# Side-chain swaps in a minibinder against a transglycosylase SLT domain

The site on this target, a transglycosylase SLT domain-containing protein from Gammaproteobacteria, posed a mixed chemical problem. Aromatic and aliphatic side chains lay among charged ones on a largely helical surface, so a 63-residue minibinder had to cover greasy patches without stranding their polar neighbours.

Target sequence: MGICATELREFVIRPTLEHLDSYSLAAENLLLATAAQESGLGFHLRQDSGERKGLGIYQINEDLHNDIWDNYLALDADLASTVRGIASQHDFLKQPHAELATNLTYSTAIAWLIYRRANVVLPSDCNMMALADCWLKFYPTIQENPSAEHFTSNVKFFIGPETGIAA

Starting binder: VTFSEFIAKFRAFDDAMNGTDDDGNPDLVEAAERFAEAAKDWPELVPLLGPEYADRLRRVVGR

Predicted complex (target, then binder):
Amino acid sequence: MGICATELREFVIRPTLEHLDSYSLAAENLLLATAAQESGLGFHLRQDSGERKGLGIYQINEDLHNDIWDNYLALDADLASTVRGIASQHDFLKQPHAELATNLTYSTAIAWLIYRRANVVLPSDCNMMALADCWLKFYPTIQENPSAEHFTSNVKFFIGPETGIAA
Amino acid sequence: VTFSEFIAKFRAFDDAMNGTDDDGNPDLVEAAERFAEAAKDWPELVPLLGPEYADRLRRVVGR
Repeated sequence: MGICATELREFVIRPTLEHLDSYSLAAENLLLATAAQESGLGFHLRQDSGERKGLGIYQINEDLHNDIWDNYLALDADLASTVRGIASQHDFLKQPHAELATNLTYSTAIAWLIYRRANVVLPSDCNMMALADCWLKFYPTIQENPSAEHFTSNVKFFIGPETGIAA
Repeated sequence: VTFSEFIAKFRAFDDAMNGTDDDGNPDLVEAAERFAEAAKDWPELVPLLGPEYADRLRRVVGR
């Protein structure tokens, strides 16, 4: 099993969104559900099949990570400085993609900014199908044949009933 | 200059800081020269170095 969903909310997702002045319950639920779908809340941090598809609990690939910096963060120095401050002082500059796997707060910030750059429309009622539709529309998953059914199954399995996500 | 190119130039800078020449010259001067060249086309991302390296660059290049 992956990281405890309640602890991931409390120690990582909520503080990260607050730090980015972006907190809402909808954003928190979307990121938690995304991590459940992409990695089973950190059950794996990398594919071991020899394909280099994604890193960390959100399975962000290296090309997307480069693209966020090149075409989003580079245009907003204050935001770039904020995101840089979340990353390690030295290791990030040597191995920036590895930070996605080793730093939960950093990977959460990047995952949120992927959604924000795509102009995500957050669901008002935070129900399971609305979160699935949001993920399908706005998150560039590396998964083959993404489906709402697979998303809802993973969210139910990894997050469980105590998350506040309605069915 | 892309993020990947900036990182590659930082790696060259960091390698220079960790090495010493045969005469014991400060690695910081060579490192600052190599990084100043890397950063000239991407000045808005120099803060990405973090405060430790930014301070080193300021002292070497007089900024």

All structures and changes in binding described here were computed, and none was checked by experiment. Residues numbered 65 or higher below belong to the target, and the rest to the binder.

At the start, the binder's helix 1 laid Phe3 against target Asn66, Trp69, Phe92 and Pro96, Ile7 against Leu93 and Pro96, and Phe10 against Leu93. Ser4, Arg11 and Asp14 supplied polar contacts. Leu48 and Leu49 in helix 3 and Tyr53 in helix 4 completed the interface. Each trial was compared with the parent, the best design up to that point.

## Trial 1: Ile7→Trp, Leu49→Ser, Pro51→Gln, Tyr53→Gln

Predicted binding was essentially unchanged, and the parent stayed. In a shifted pose, Trp7 reached target Phe92 and Trp42 met Trp69 and Ala74. However, positions 48 and 49 lost their backbone hydrogen bonds, and Gln53 gave up tyrosine's hold on His90 and Leu93. Gains and losses may have cancelled.

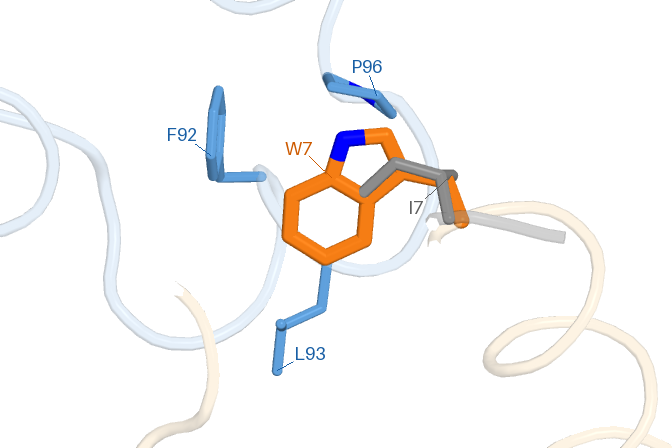
Ile7→Trp beside target Phe92, Leu93 and Pro96, with the old side chain gray, the new one orange and target residues blue. Only one of the repeated predictions is pictured each time, with dashes for its possible hydrogen bonds; only those that persist from model to model count as bonds in the text.

## Trial 2: Leu48→Phe

This swap made a poorer predicted binder. Leu48 had rested on target Trp69, its backbone hydrogen-bonded to Arg84, whereas the variant could not be placed reliably. A rigid ring may have fitted that space less well than leucine.

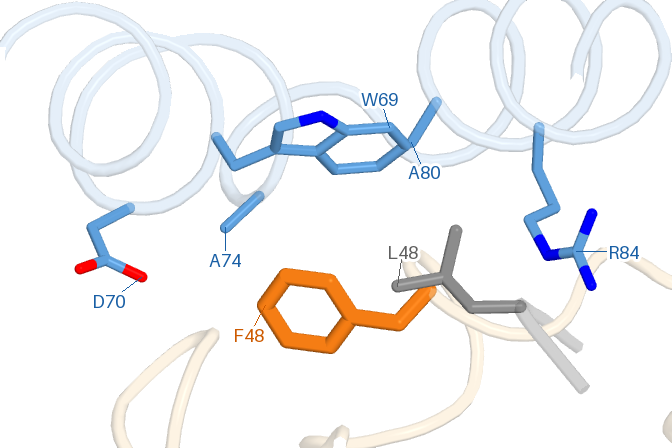
Leu48→Phe with target Trp69, Ala80 and Arg84.

## Trial 3: Thr2→Arg, Ser4→His, Asp14→Gly, Leu48→Tyr

The variant came out behind in the prediction, and its position on the target was uncertain. Glycine could not keep Asp14's salt bridge to Lys94, histidine replaced the serine bonded to Asn66, and position 48 again carried a ring. Any of these could have contributed.

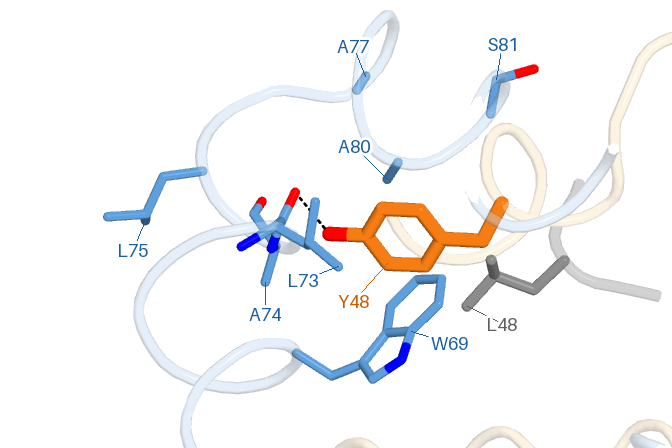
Leu48→Tyr near target Trp69, Ala77 and Ala80.

## Trial 4: Ser4→Gly, Asn18→Leu, Glu44→Leu, Leu49→Tyr

Predicted binding was reduced, with no dependable docking. Asn18 and Glu44 had made no steady target contact, which cast suspicion on the loss of Ser4's hydroxyl or the added bulk at position 49, near Arg84 and Gln89.

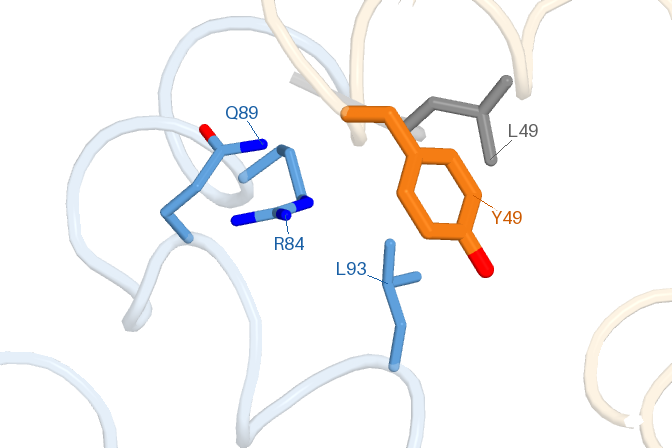
Leu49→Tyr, overlaid on the parent's pose, with target Arg84, Gln89 and Leu93.

## Trial 5: Ser4→His, Arg11→Thr, Leu48→Gln

This combination ranked worse and left the binding mode unresolved. Threonine was probably too short to copy Arg11's hydrogen bond to the Lys94 backbone, and glutamine offered a polar amide where leucine had covered Trp69.

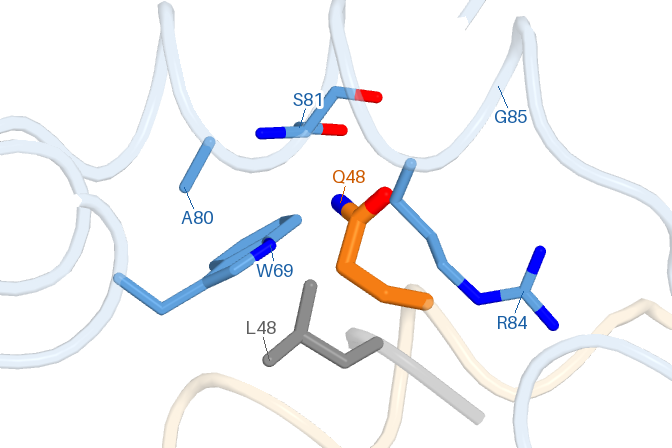
Leu48→Gln, overlaid on the parent's pose, near target Trp69 and Arg84.

## Trial 6: Phe3→Tyr, Ser4→Gln, Leu48→Gln, Tyr53→Trp

The result was a poorer predicted binder with no trustworthy placement. Both side chains that had packed on target Trp69, at positions 3 and 48, gained polar groups, which are costly to bury. The other swaps also altered hydrogen-bonding residues, so the cause remained open.

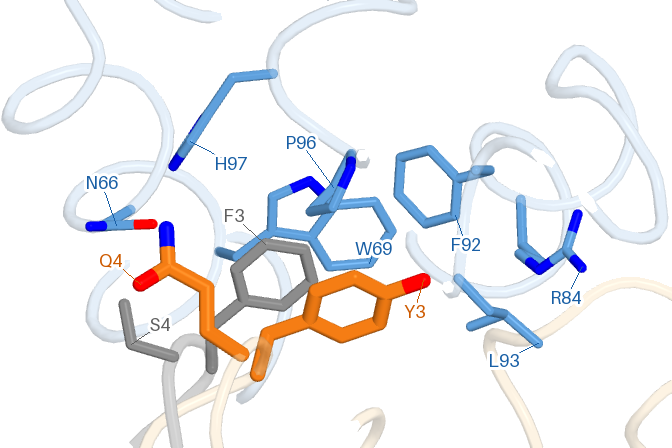
Phe3→Tyr and Ser4→Gln, overlaid on the parent's pose, with target Asn66, Trp69, Phe92 and Pro96.

## Trial 7: Arg11→Pro, Glu44→Pro, Leu49→Gln

These swaps ranked worse, and the model settled on no clear complex. Proline lacks the amide hydrogen that a helix normally uses, so it may have distorted helix 1, besides removing the side chain that reached Lys94.

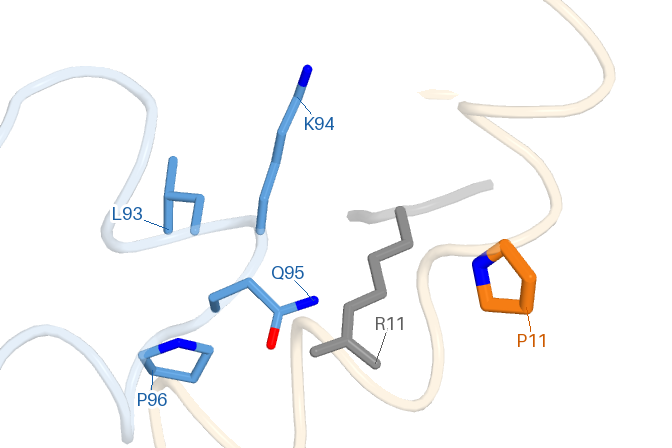
Arg11→Pro, overlaid on the parent's pose, beside target Leu93 and Lys94.

## Trial 8: Phe10→Tyr, Arg11→Ser, Ala12→Val, Ala54→Arg

Predicted binding fell, and the docking was again doubtful. Neither alanine had been a steady contact. A hydroxyl near target Leu93, or a serine too short to reach Lys94, might have been responsible.

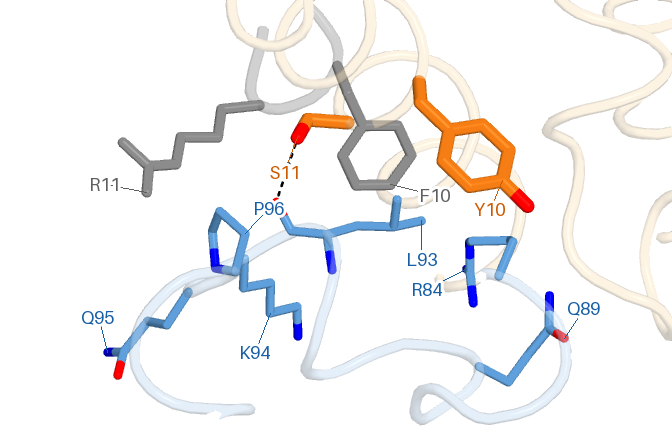
Phe10→Tyr and Arg11→Ser facing target Gln89, Leu93 and Lys94.

## Trial 9: Phe10→Glu

The variant ranked about level with the parent, which was kept. Replacing a ring on target Leu93 with a carboxylate might have been expected to hurt. With no reliable pose, the contacts could not explain the tie, and it was weak evidence of tolerance.

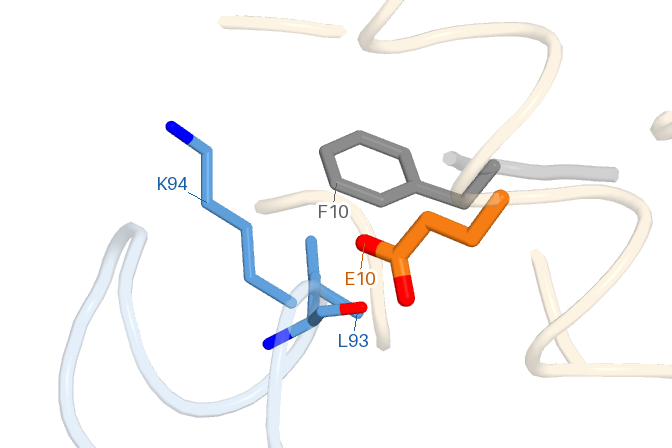
Phe10→Glu, overlaid on the parent's pose, near target Leu93 and Lys94.

## Trial 10: Leu49→Ile

This swap gave a far better predicted binder, which became the parent. Leu49's backbone had bonded to target Arg84 and Gln89; Ile49 bonded through its backbone to His90 and packed on Leu93. The binder shifted, bringing Trp42 onto Trp69 and Ala74 and Glu44 onto Ala77, while Leu48 left Trp69. Isoleucine branches closer to the backbone than leucine, and that shape may have reseated helix 3.

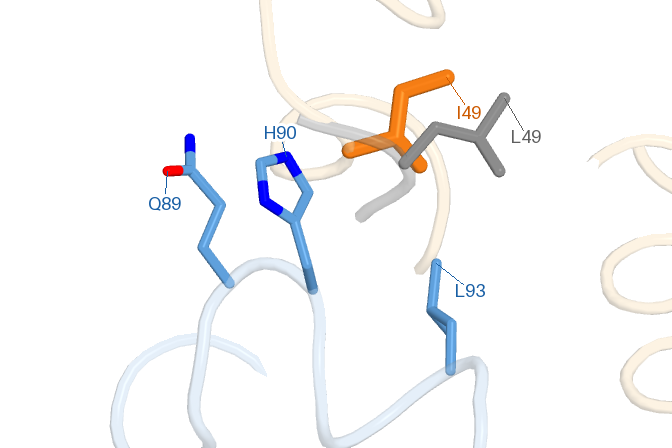
Leu49→Ile with target Gln89, His90 and Leu93, the old binder overlaid on the new pose.

## Trial 11: Asn25→Asp, Glu44→Val, Pro47→Ile

Predicted binding improved, and all three swaps were carried forward. Glu44 had lain against target Ala77, Ala80 and Ser81. Valine kept the latter two without bringing a charge to that uncharged patch, a plausible benefit. Positions 25 and 47 made no steady contact before or after, though removing proline could have changed helix 3. Leu48's backbone bond moved from Arg84 to Gln89, and Ile49 stopped packing on Leu93.

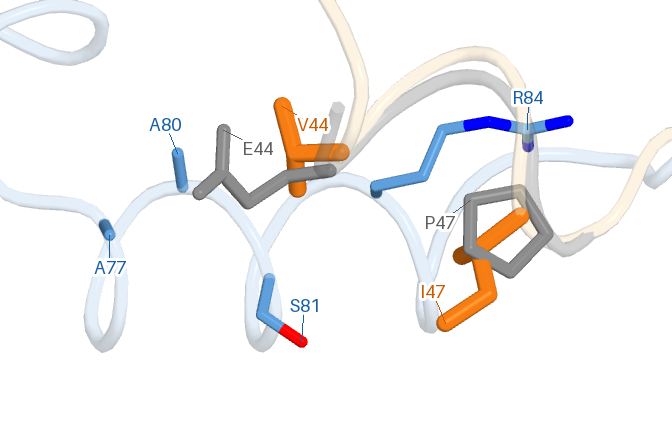
Glu44→Val and Pro47→Ile near target Ala77, Ala80, Ser81 and Arg84.

## Trial 12: Arg11→Asn, Phe35→Leu, Trp42→Arg, Leu45→Phe

This set came out ahead in the prediction and became the parent. Arg11 had bonded to the target's Lys94 backbone; Asn11 bonded to both Lys94 and the Leu93 backbone. In the loop, Arg42 traded tryptophan's packing for a hydrogen bond to the Asp70 backbone. Phe45 covered Ala74, whereas leucine had contacted Trp69 and Arg84, and position 35 stayed outside the interface.

As the pose shifted, Val44 moved onto Ala74 and Ala77, and Ile47 onto Ala80. Closer matching of polar and nonpolar surfaces may have helped, but no swap could be credited alone.

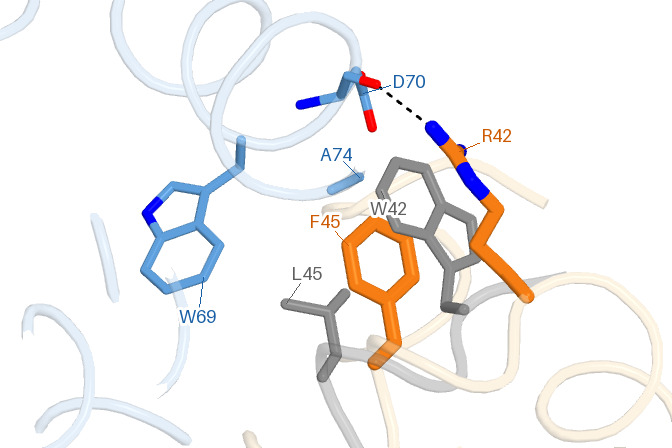
Leu45→Phe and Trp42→Arg with target Trp69, Asp70 and Ala74, the old binder overlaid on the new pose.

## Trial 13: Tyr53→Phe

Predicted binding held steady, and the parent stayed. By now Tyr53 only grazed target His90, and phenylalanine made no lasting contact, so the hydroxyl seemed to contribute little.

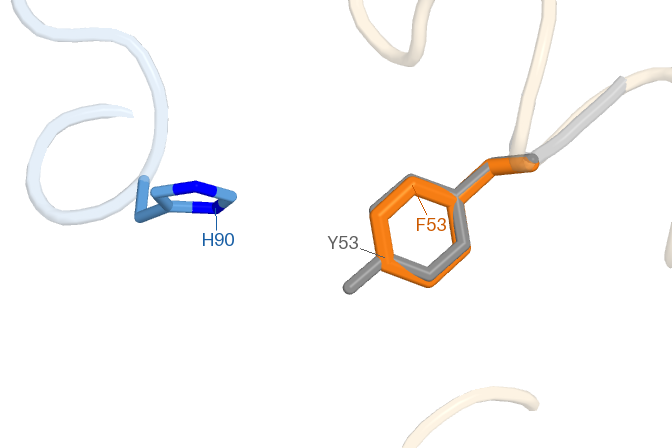
Tyr53→Phe near target His90.

## Trial 14: Ile7→Phe, Phe10→Ile, Leu48→Trp

The variant ranked far worse and had no credible docking. The swaps reshaped the packing on target Leu93 and Pro96 and enlarged position 48, which in this parent again lay on Trp69. Crowding there would agree with trial 2, but was not isolated.

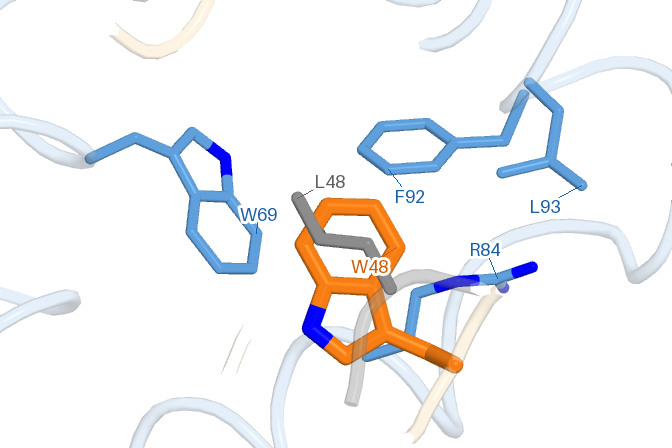
Leu48→Trp among target Trp69, Arg84, Phe92 and Leu93.

## Trial 15: Ile47→Tyr, Leu48→Ile, Tyr53→Glu

Predicted binding was reduced. Ile47 had spanned target Trp69, Ala80 and Arg84, but tyrosine lay against Ala77 and Ser81 instead. Ile48 kept leucine's contacts and added packing on Arg84 and Leu93, while Glu53 made no steady contact. Losing Ile47's fit was one plausible cause.

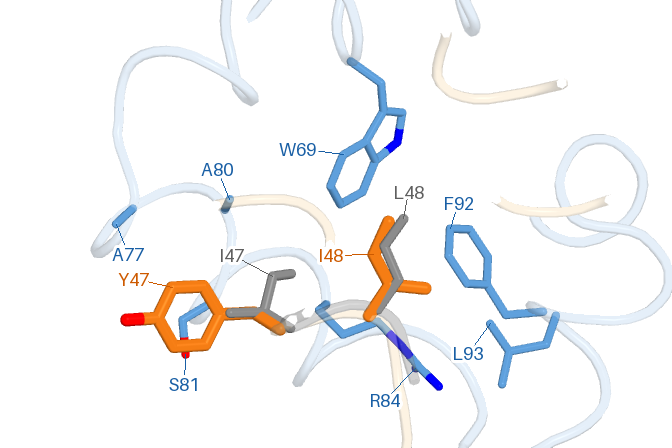
Leu48→Ile and Ile47→Tyr with target Trp69, Ala77, Ser81, Arg84 and Leu93.

## Trial 16: Phe3→His, Asn11→Gln, Arg42→Tyr

This was a much poorer predicted binder. The smaller, more polar His3 kept target Trp69 and Phe92 but lost Asn66 and Pro96. Tyr42 packed on Ala74 in place of arginine's bond to Asp70. Gln11 bonded to the Leu93 and Lys94 backbones, yet Ile7 left Leu93 and Asp14's salt bridge disappeared, suggesting a loosened helix 1.

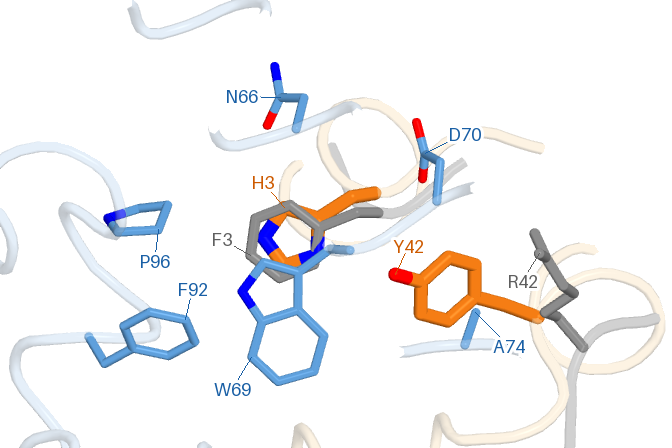
Phe3→His and Arg42→Tyr with target Trp69, Asp70, Ala74, Phe92 and Pro96.

## Trial 17: Phe3→Leu, Ser4→Asp, Ile7→Glu, Tyr53→Phe

Predicted binding dropped sharply, and no convincing complex emerged. Tyr53→Phe had been neutral alone, which pointed to helix 1. There the Phe3 ring was gone, Asn66's partner had become acidic, and a carboxylate replaced the isoleucine on nonpolar Leu93 and Pro96.

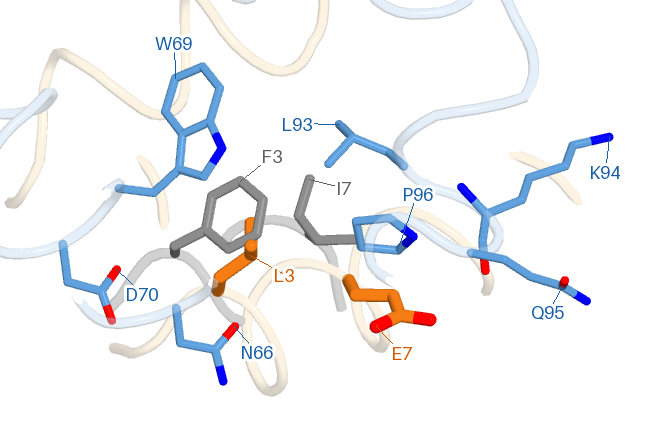
Phe3→Leu and Ile7→Glu near target Asn66, Trp69, Leu93 and Pro96.

## Trial 18: Asn11→Arg, Val44→Tyr, Phe45→Leu, Ile47→Pro

The design came out far behind in the prediction. Arg11 lost asparagine's bond to the Leu93 backbone, Leu45 moved from Ala74 to Trp69, and Pro47 retained only Arg84. Tyr44 reached Trp69 and Arg84, possibly displacing Leu48, which lost both. A new salt bridge from Arg42 to Asp70 evidently did not compensate.

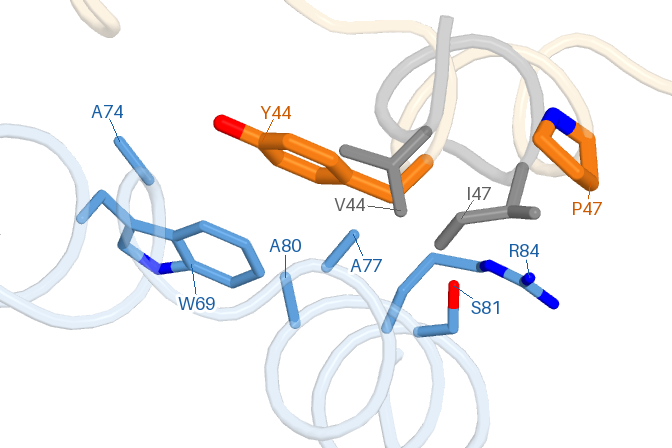
Val44→Tyr and Ile47→Pro with target Trp69, Ala74, Ala80 and Arg84, the old binder overlaid on the new pose.

## Trial 19: Phe3→Leu, Leu48→Val, Ile49→Met, Tyr53→Leu

These swaps ranked much worse. Leu3 kept target Trp69 and its backbone bond to Asp70 but no longer packed on Asn66, Phe92 or Pro96. The shorter Val48 touched Leu93 instead of Trp69, and positions 49 and 53 lost their faint contacts. Thinner packing around Trp69 seemed the likeliest explanation.

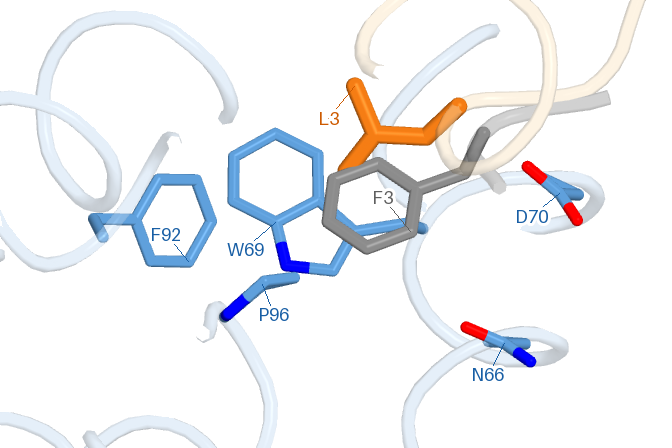
Phe3→Leu with target Asn66, Trp69, Phe92 and Pro96.

## The resulting design

The best design came from trial 12 and carried Arg11→Asn, Asn25→Asp, Phe35→Leu, Trp42→Arg, Glu44→Val, Leu45→Phe, Pro47→Ile and Leu49→Ile. It was a far better predicted binder than the starting design, with a confidently modelled interface.

Final binder: VTFSEFIAKFNAFDDAMNGTDDDGDPDLVEAAERLAEAAKDRPVFVILIGPEYADRLRRVVGR

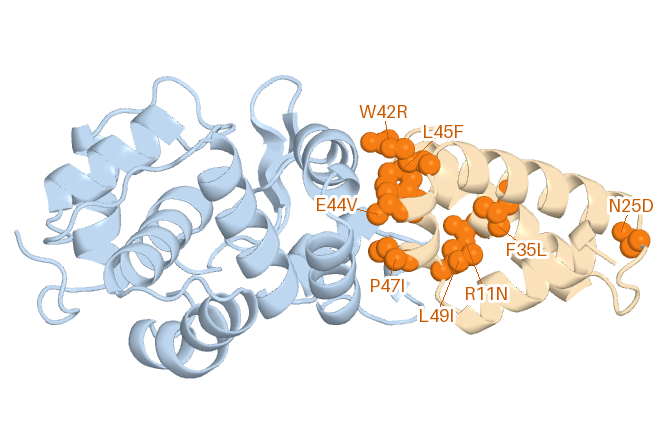
The final complex, with the target pale blue, the binder pale orange and side chains that differ from the start as orange spheres.

## What this target wants from a binder

The predictions favored nonpolar packing around target Trp69, Phe92, Leu93 and Pro96, supplied by binder Phe3, Ile7, Phe10 and Leu48. Val44, Phe45 and Ile47 extended that cover over the target's alanines. Isoleucine at position 49 gave the only predicted gain traceable to a single swap, perhaps through positioning, since it ended with little direct contact.

At the rim, the favored design paired Ser4 with Asn66, Asn11 and Asp14 with Lys94, and Arg42 with the Asp70 backbone. Tyr53's hydroxyl appeared dispensable.

The predictions argued against replacing Phe3 or Leu48, putting proline in the contact helices, and placing charge at position 7. Of these, only Leu48→Phe was tested alone, so the other cautions rest on combined swaps.